Side-chain edits to a minibinder for a protein adenylyltransferase

This site on a protein adenylyltransferase poses a problem of mixed chemistry. Methionine, valine and aromatic side chains lie among glutamates and arginines, so a binder has to cover greasy surface while accommodating charges of both signs.

The target sequence: MDKYDASHDHYCYPASSVLKNKLNIQEMAALEAAERDITALTVSRVRYVAPPYSLENFKLLHRQLFSDLYAWAGEIRNVDISKGGTRFCNCGRIEAEALMIFSNLQENNWLSGLERNDFCEKLAEFYCELNMIHPFREGNGRVQRIFFEHLALSAGYELDWEELSQDEWLEANINGVYVNYTPMADIFKRIVTA

The starting binder, of 92 residues: DDDLDDLDDLLEDRGKLTPKKIKKLFKLIRGFKKRGMSKKEKKKFNKLRRLFWLQYGLPRPYPFSDDFEEFEEAFMNGEDEEEYEEIAEKLK

Backbone model:
């Protein structure tokens, strides 16, 4: 469960940072545990989807993963969110900005036909750019990871996340926020397999 | 060339935008609307748009959008950093 900077918006229980949910859980640790248990099951049911892709793929995947937990599963957020001072896409711009990224990905033939190093460089660029969108109030990381697993597989590659440290991943994402894709590309060059 | 140098100047100090830099940015954008941008200019401009986004909470000014003139005018009428923050919030 991603932790966004504190906000008491309409997604949360009154005077609380705990998200409203179908289980009526009002304590953060319990919600985190329930989310983990539910998504462990729902992720196991996710099936590969081949190109073409769009924001609709993100919405459908999010609904599949989270519909038992959140009434808003699969819906684009209508509040702005941030994490560690990083302002994600303004909620009114999500559709336009995502469309531009997916159109560019289509123009690059869904990264198919690229030699491994070039694939890793492009994957990092698109990962970091799409990560700026964060279209949902919560659950963005899981949706994005699964999407990029499908994108890589469609291009003939697999991602092995096992050896990746949380600190290294965080640093690569922060660099990508500032349009420095090199740390993320270096990670992909280690974890991408044919 | 002169536009690439201006973009580099705007990117200094981690892309922190002052009122003077914002006015320079808008002058560059007007030139880009007339002449287009080279590949190198697009790359630097995209980085600058991201830094503008992070500082002001806007996805980015897009030089060829229908709303750019309203966006530009709103920022050009601001006099100091506090007004720019208020204008940016209003333009979200």
């Amino acid at each position: 469960m991603d932790k966004y900077d504190a906000s008491h918006d309409h997604y949360c229980y009154p005077a609380s940072s705990v998200l409203k949910n179908k289980l009526n859980i009002q304590e953060m640790a319990a919600l985190e545990a329930a989310e983990r248990d539910i998504t462990a099951l729902t992720v196991s049911r996710v099936r590969y989807v081949a190109p073409p892709y769009s924001l609709e793929n993100f919405k459908l995947l999010h609904r599949q993963l989270f519909s038992d937990l959140y009434a808003w599963a699969g819906e684009i957020r209508n509040v702005d969110i941030s994490k560690g001072g990083t302002r994600f896409c303004n909620c009114g711009r999500i559709e336009a900005e995502a469309l531009m990224i997916f159109s560019n990905l289509q123009e690059n033939n869904w990264l198919s036909g690229l030699e491994r190093n070039d694939f890793c460089e492009k994957l990092a660029e698109f990962y970091c750019e799409l990560n700026m969108i964060h279209p949902f109030r919560e659950g963005n990381g899981r949706v994005q990871r699964i999407f990029f697993e499908h994108l890589a597989l469609s291009a003939g590659y697999e991602l092995d996340w096992e050896e990746l440290s949380q600190d290294e991943w965080l640093e690569a994402n922060i660099n990508g926020v500032y349009v420095n894709y090199t740390p993320m590309a270096d990670i992909f060059k280690r974890i991408v397999t044919a | 060339d002169d536009d690439l140098d201006d973009l580099d100047d705007l990117l200094e100090d981690r892309g922190k935008l002052t009122p003077k830099k914002i006015k320079k940015l808008f002058k560059l954008i007007r030139g880009f609307k007339k002449r287009g941008m080279s590949k190198k200019e697009k790359k630097k401009f995209n980085k600058l748009r991201r830094l503008f986004w992070l500082q002001y909470g806007l996805p980015r000014p897009y030089p060829f959008s229908d709303d750019f003139e309203e966006f530009e005018e709103a920022f050009m009428n601001g006099e100091d950093e506090e007004e720019y923050e208020e204008i940016a919030e209003k333009l979200k």

All structures and binding outcomes here come from computation, and none from experiment.

At the start, the binder presents its third helix. Its Arg50 pairs with target Glu129, Trp53 lies against target Phe88, Cys89 and Met132, and Leu54 meets target Val177 and Tyr178. In the following loop, binder Pro59 and Arg60 reach target Glu97. Every edit is to the binder, and each candidate is made from and compared with the reference, the best design so far.

Phenylalanine in place of Trp53, with lysine in place of Arg60, is predicted to diminish binding. The tryptophan hydrogen-bonds to the backbone of target Arg87, which a phenyl ring cannot do, while lysine could in principle keep the salt bridge to target Glu97. The candidate has no reliable pose, and the edits cannot be judged separately.

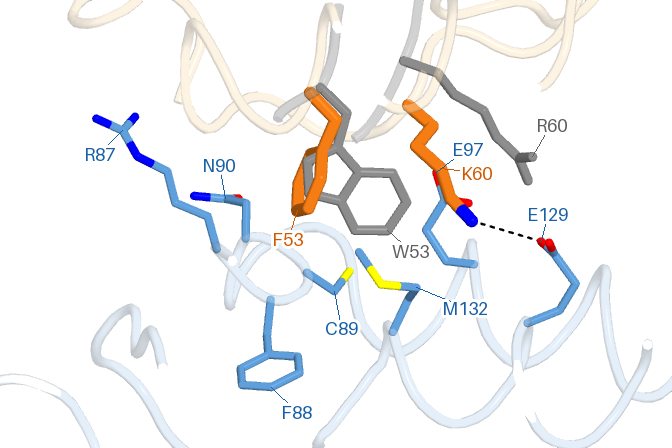
Phenylalanine for Trp53 and lysine for Arg60 near target Arg87, Phe88 and Glu97, with old side chains gray, new ones orange and target residues blue. Dashes in these pictures mark polar contacts in a single prediction; the text follows the consensus of the predictions, so the two can differ.

Leucine in place of Lys47, with lysine in place of Leu54, is inferior by the score. Binder Lys47 only grazes the target, whereas Leu54 rests on target Val177 and Tyr178. No clear binding mode emerges, but putting a charge on that nonpolar patch seems the likelier cost.

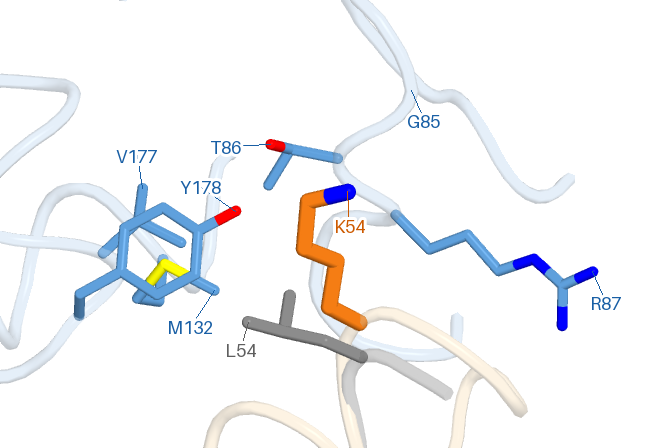
Lysine for Leu54, beside target Val177 and Tyr178.

With proline in place of Leu51, predicted affinity falls. The leucine hardly reaches target Tyr178, so there is little contact to lose, yet the binder's placement becomes uncertain. Proline lacks a backbone amide hydrogen and probably disturbs the third helix.

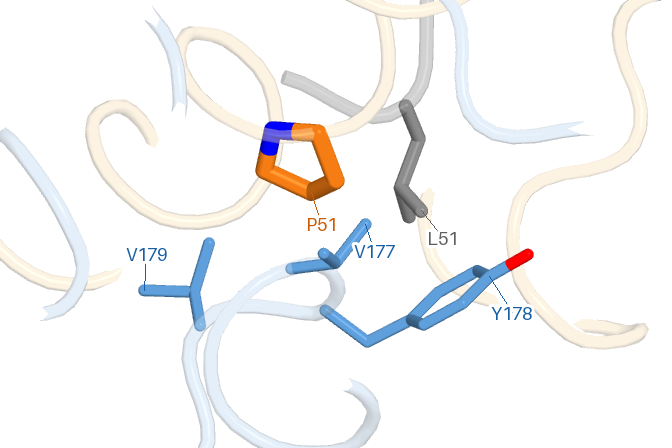
Proline for Leu51, overlaid on the reference pose near target Tyr178.

Alanine in place of Arg50 and glycine in place of Lys92 together lower predicted affinity. Besides its salt bridge, Arg50 hydrogen-bonds to the backbone of target Gly176 and Val177, which a methyl group cannot do. Removing the binder's terminal lysine might ease repulsion from target Arg87, but the pair yields no dependable pose.

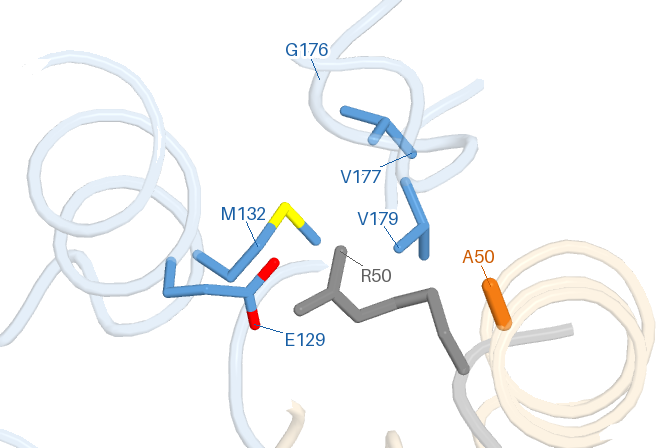
Alanine for Arg50, with target Glu129, Gly176 and Val177.

Arginine in place of Trp53 is predicted to diminish binding. This edit isolates the position, and leaves the docking unresolved. A flexible, charged side chain is presumably a poor substitute for a flat indole against target Phe88, Cys89 and Met132.

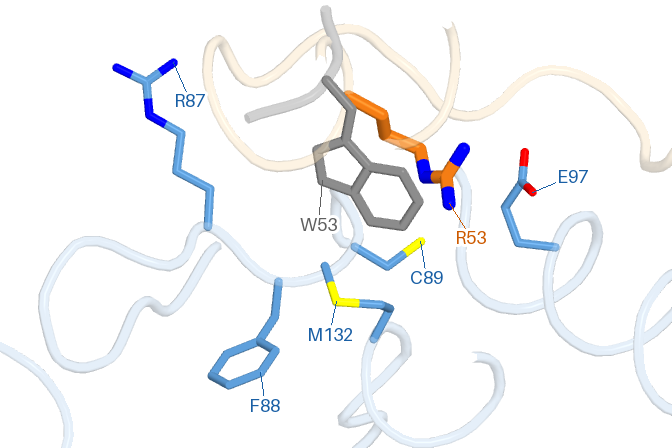
Arginine for Trp53, overlaid on the reference pose by target Phe88, Cys89 and Met132.

The candidate with threonine in place of Arg50 and tyrosine in place of Trp53 is inferior by the score. It cannot be placed with confidence. Threonine is short and cannot form the salt bridge to target Glu129, while tyrosine offers a smaller ring with its hydrogen-bond donor elsewhere. Either could be responsible.

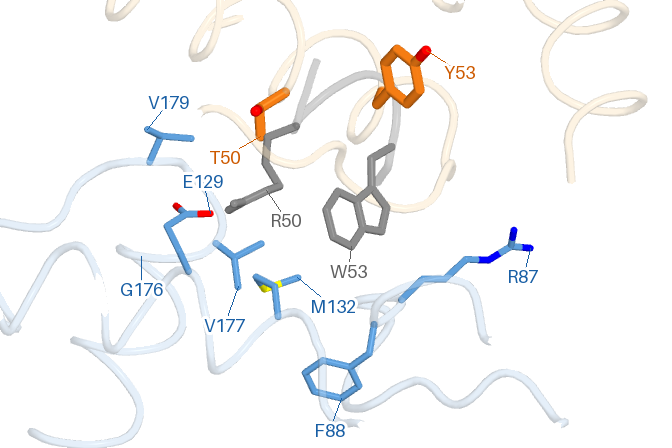
Threonine for Arg50 and tyrosine for Trp53, among target Phe88, Glu129 and Met132.

Predicted affinity falls with methionine in place of Trp53. Methionine is hydrophobic, but has neither the broad ring nor the donor for the backbone of target Arg87, and no convincing pose results. Greasiness alone appears insufficient here.

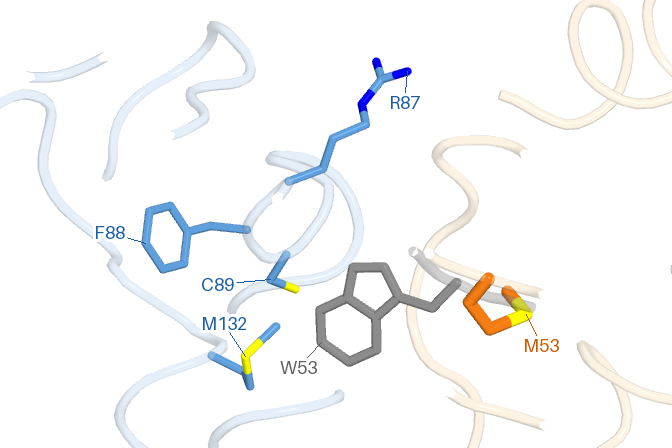
Methionine for Trp53, with target Arg87, Phe88, Cys89 and Met132.

Lysine in place of Asn46, with arginine in place of Tyr62, is predicted to boost binding. Neither old residue has a steady partner. On the third helix, Lys46 now forms a salt bridge with target Glu125, leans on target Val179 and hydrogen-bonds to target Tyr181. In the loop, Arg62 pairs with target Glu97 and lies against target Met100. Both bring a positive tip to an acid and a carbon stem to nonpolar surface, so either may contribute. This candidate becomes the reference.

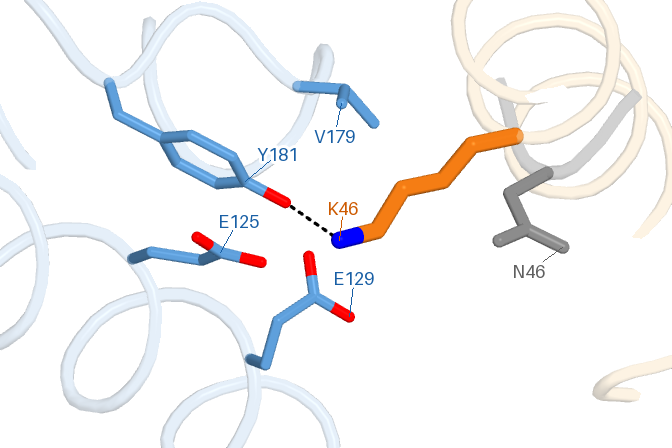
Lysine for Asn46, near target Glu125, Val179 and Tyr181.

With proline in place of Arg50 and aspartate in place of Pro59, predicted affinity falls sharply. Proline removes the arginine's polar network and may bend the helix. Binder Pro59 rests against target Arg93 and Glu97, where an aspartate could be repelled by the glutamate. Without a trustworthy pose, both explanations remain inferences.

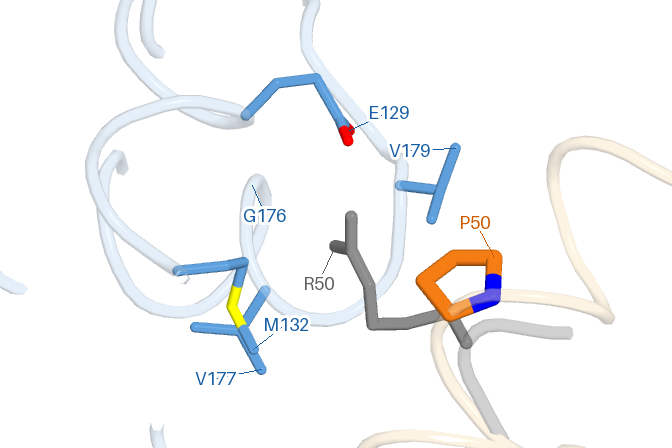
Proline for Arg50, overlaid on the reference pose near target Glu129 and Met132.

Histidine in place of both Arg49 and Arg50 is far inferior by the score. In the reference these helix neighbours form salt bridges with target Glu97 and Glu129, respectively. Histidine is shorter and mostly neutral, so it probably sustains neither, and the complex is left poorly defined.

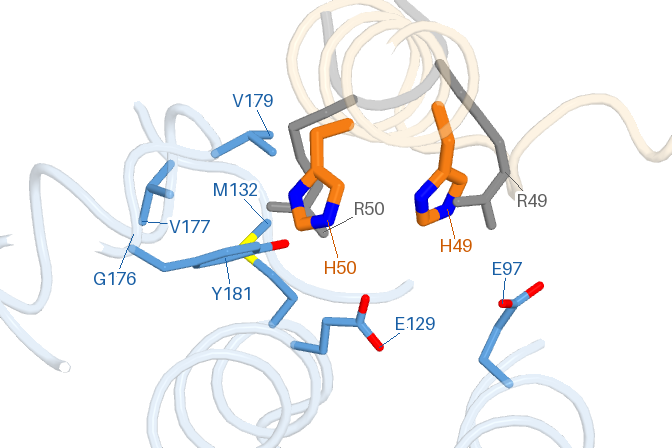
Histidines for Arg49 and Arg50, with target Glu97 and Glu129.

Tyrosine in place of Gly57, with phenylalanine in place of Leu58, is predicted to diminish binding greatly. Both original loop residues just brush target Asn90, and the glycine also skims target Arg87. The rings may crowd this spot, or the turn may need glycine's flexibility; there is no firm pose to decide between these.

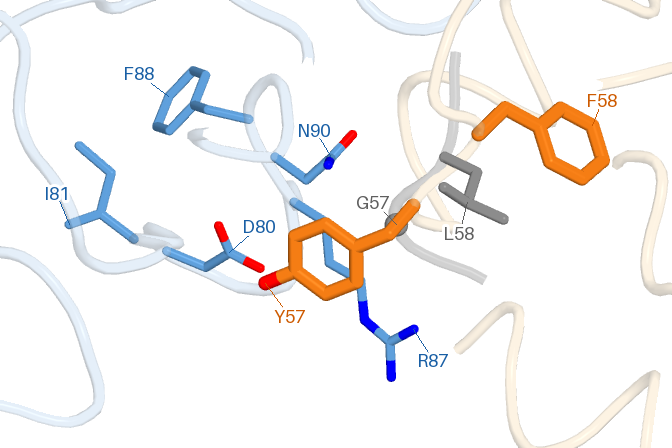
Tyrosine for Gly57 and phenylalanine for Leu58, overlaid on the reference pose by target Arg87 and Asn90.

Arginine in place of Gln55 lowers predicted affinity. Near the end of the third helix, either residue hydrogen-bonds through its backbone to target Arg87, so the contacts do not explain the loss. Extra positive charge near that arginine is one possibility.

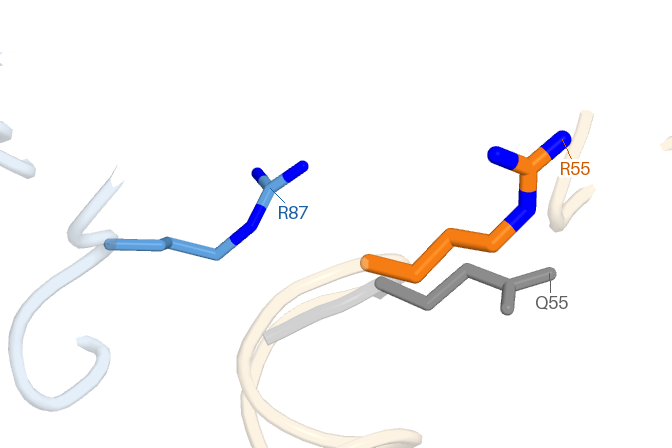
Arginine for Gln55, beside target Arg87.

With isoleucine in place of Leu58, predicted affinity rises sharply. A glancing contact with target Asn90 becomes real packing, although binder Arg49 loses its salt bridge to target Glu97. Isoleucine branches closer to the backbone and may seat the loop better, but the visible change is modest for so large a gain. Ile58 is carried forward in the new reference.

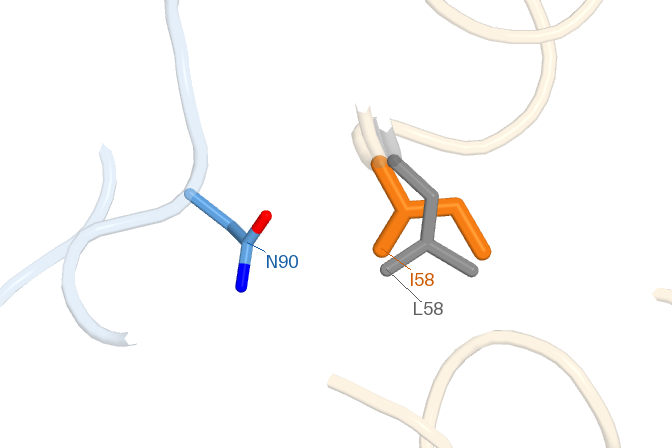
Isoleucine for Leu58, beside target Asn90.

Glycine in place of Leu54, with arginine in place of Lys92, is far inferior by the score. In this reference Leu54 covers target Thr86, Val177 and Tyr178, while Lys92 pairs with target Asp80 and touches target Asn90. The candidate has no settled pose. Arginine keeps the charge, so suspicion falls on glycine, which removes the packing and tends to loosen helices.

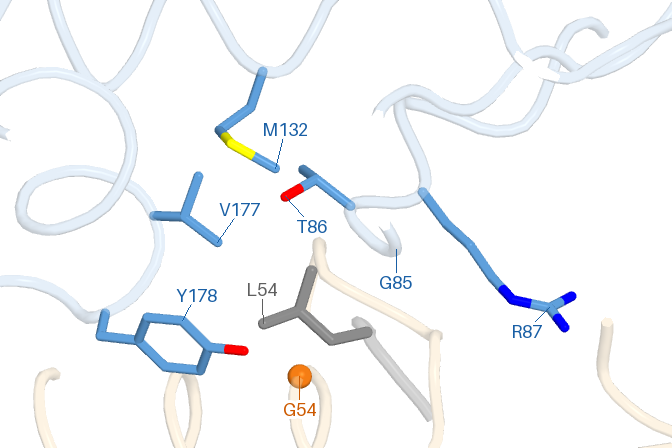
Glycine for Leu54, with target Thr86, Val177 and Tyr178.

Leucine in place of both Arg60 and Asp67 is predicted to boost binding. By now binder Arg60 lies against the like-charged target Arg93; Leu60 makes only light contact there. On the fourth helix, Leu67 packs against that arginine, where aspartate had no steady contact. Less repulsion and more nonpolar cover could both help.

The surroundings shift too. Binder Pro59 gains a backbone hydrogen bond to target Arg93. Binder Arg49 takes over from Arg62 both the salt bridge to target Glu97 and the proximity to target Arg93, and binder Leu51 stops packing against target Tyr178. Both new leucines join the reference.

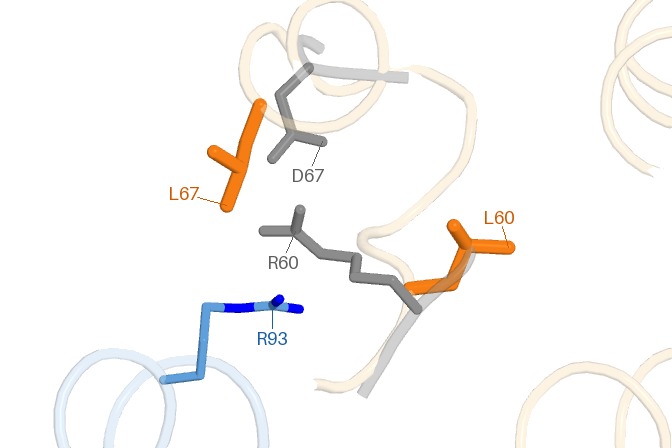
Leucines for Arg60 and Asp67, around target Arg93.

Predicted affinity falls with glutamine in place of Lys92. Both residues make only marginal contact with target Asp80 and Asn90, so the contacts offer no clear cause. A loose attraction between lysine and the aspartate may be lost.

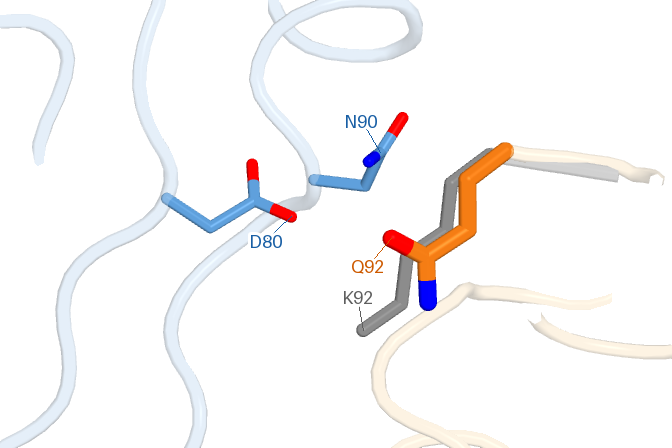
Glutamine for Lys92, near target Asp80 and Asn90.

Glycine in place of Arg50, with tyrosine in place of Arg62, is predicted to diminish binding severely. Tyrosine keeps the contact with target Met100, but glycine retains just a faint touch on target Val179 from the whole Arg50 network. Binder Lys46 picks up target Glu129 while losing target Val179 and Tyr181, and binder Trp53 comes off target Phe88. A new backbone hydrogen bond from binder Leu54 to target Arg87 does not compensate. The contacts point mainly to position 50, although it is not isolated.

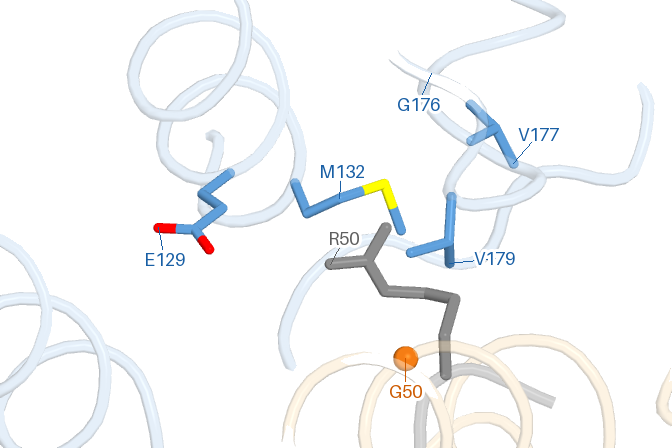
Glycine for Arg50, with target Glu129, Met132 and Val179.

Isoleucine in place of Arg62, with aspartate in place of Phe71, is inferior by the score. The shorter isoleucine loses target Met100. On the fourth helix, Phe71's slight contact with target Arg93 disappears, as does the packing of binder Leu67 there. These losses probably outweigh a new contact between binder Pro59 and target Cys89, and the reference stands.

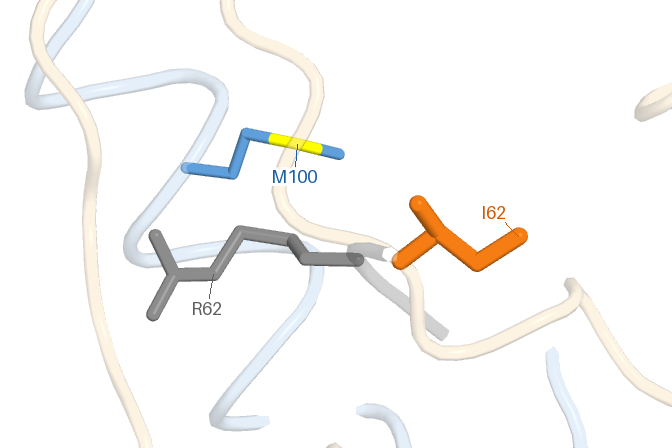
Isoleucine for Arg62, near target Met100.

The best design overall carries Lys46, Ile58, Leu60, Arg62 and Leu67. It is far superior to the start by the score, and its interface is modelled with confidence.

Its sequence: DDDLDDLDDLLEDRGKLTPKKIKKLFKLIRGFKKRGMSKKEKKKFKKLRRLFWLQYGIPLPRPFSDLFEEFEEAFMNGEDEEEYEEIAEKLK

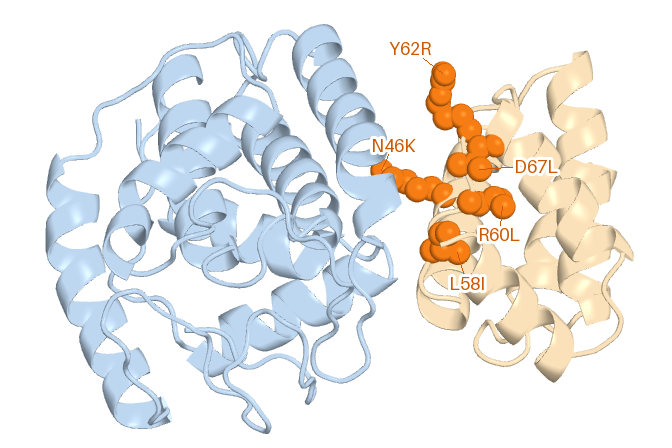
The final complex, with the target pale blue, the binder pale orange and side chains that differ from the start as orange spheres.

The predictions favor a binder centred on its third helix. Arginine at 50 pairs with target Glu129 and hydrogen-bonds to the backbone of target Gly176 and Val177. Tryptophan at 53 covers target Phe88, Cys89 and Met132 while bonding to the backbone of target Arg87, and leucine at 54 covers target Val177 and Tyr178. The case for tryptophan is the most direct, since the other two are only ever changed alongside another edit.

Around that core, the predictions favor long, positive side chains at binder positions 46 and 62, reaching target Glu125 and Met100 respectively, and isoleucine at 58 against target Asn90. They also prefer the leucine pair at 60 and 67 around target Arg93, and lysine over glutamine at 92. They argue against proline or glycine in the contact helix, charge at 53 or 54, arginine at 55, and paired aromatic rings at 57 and 58.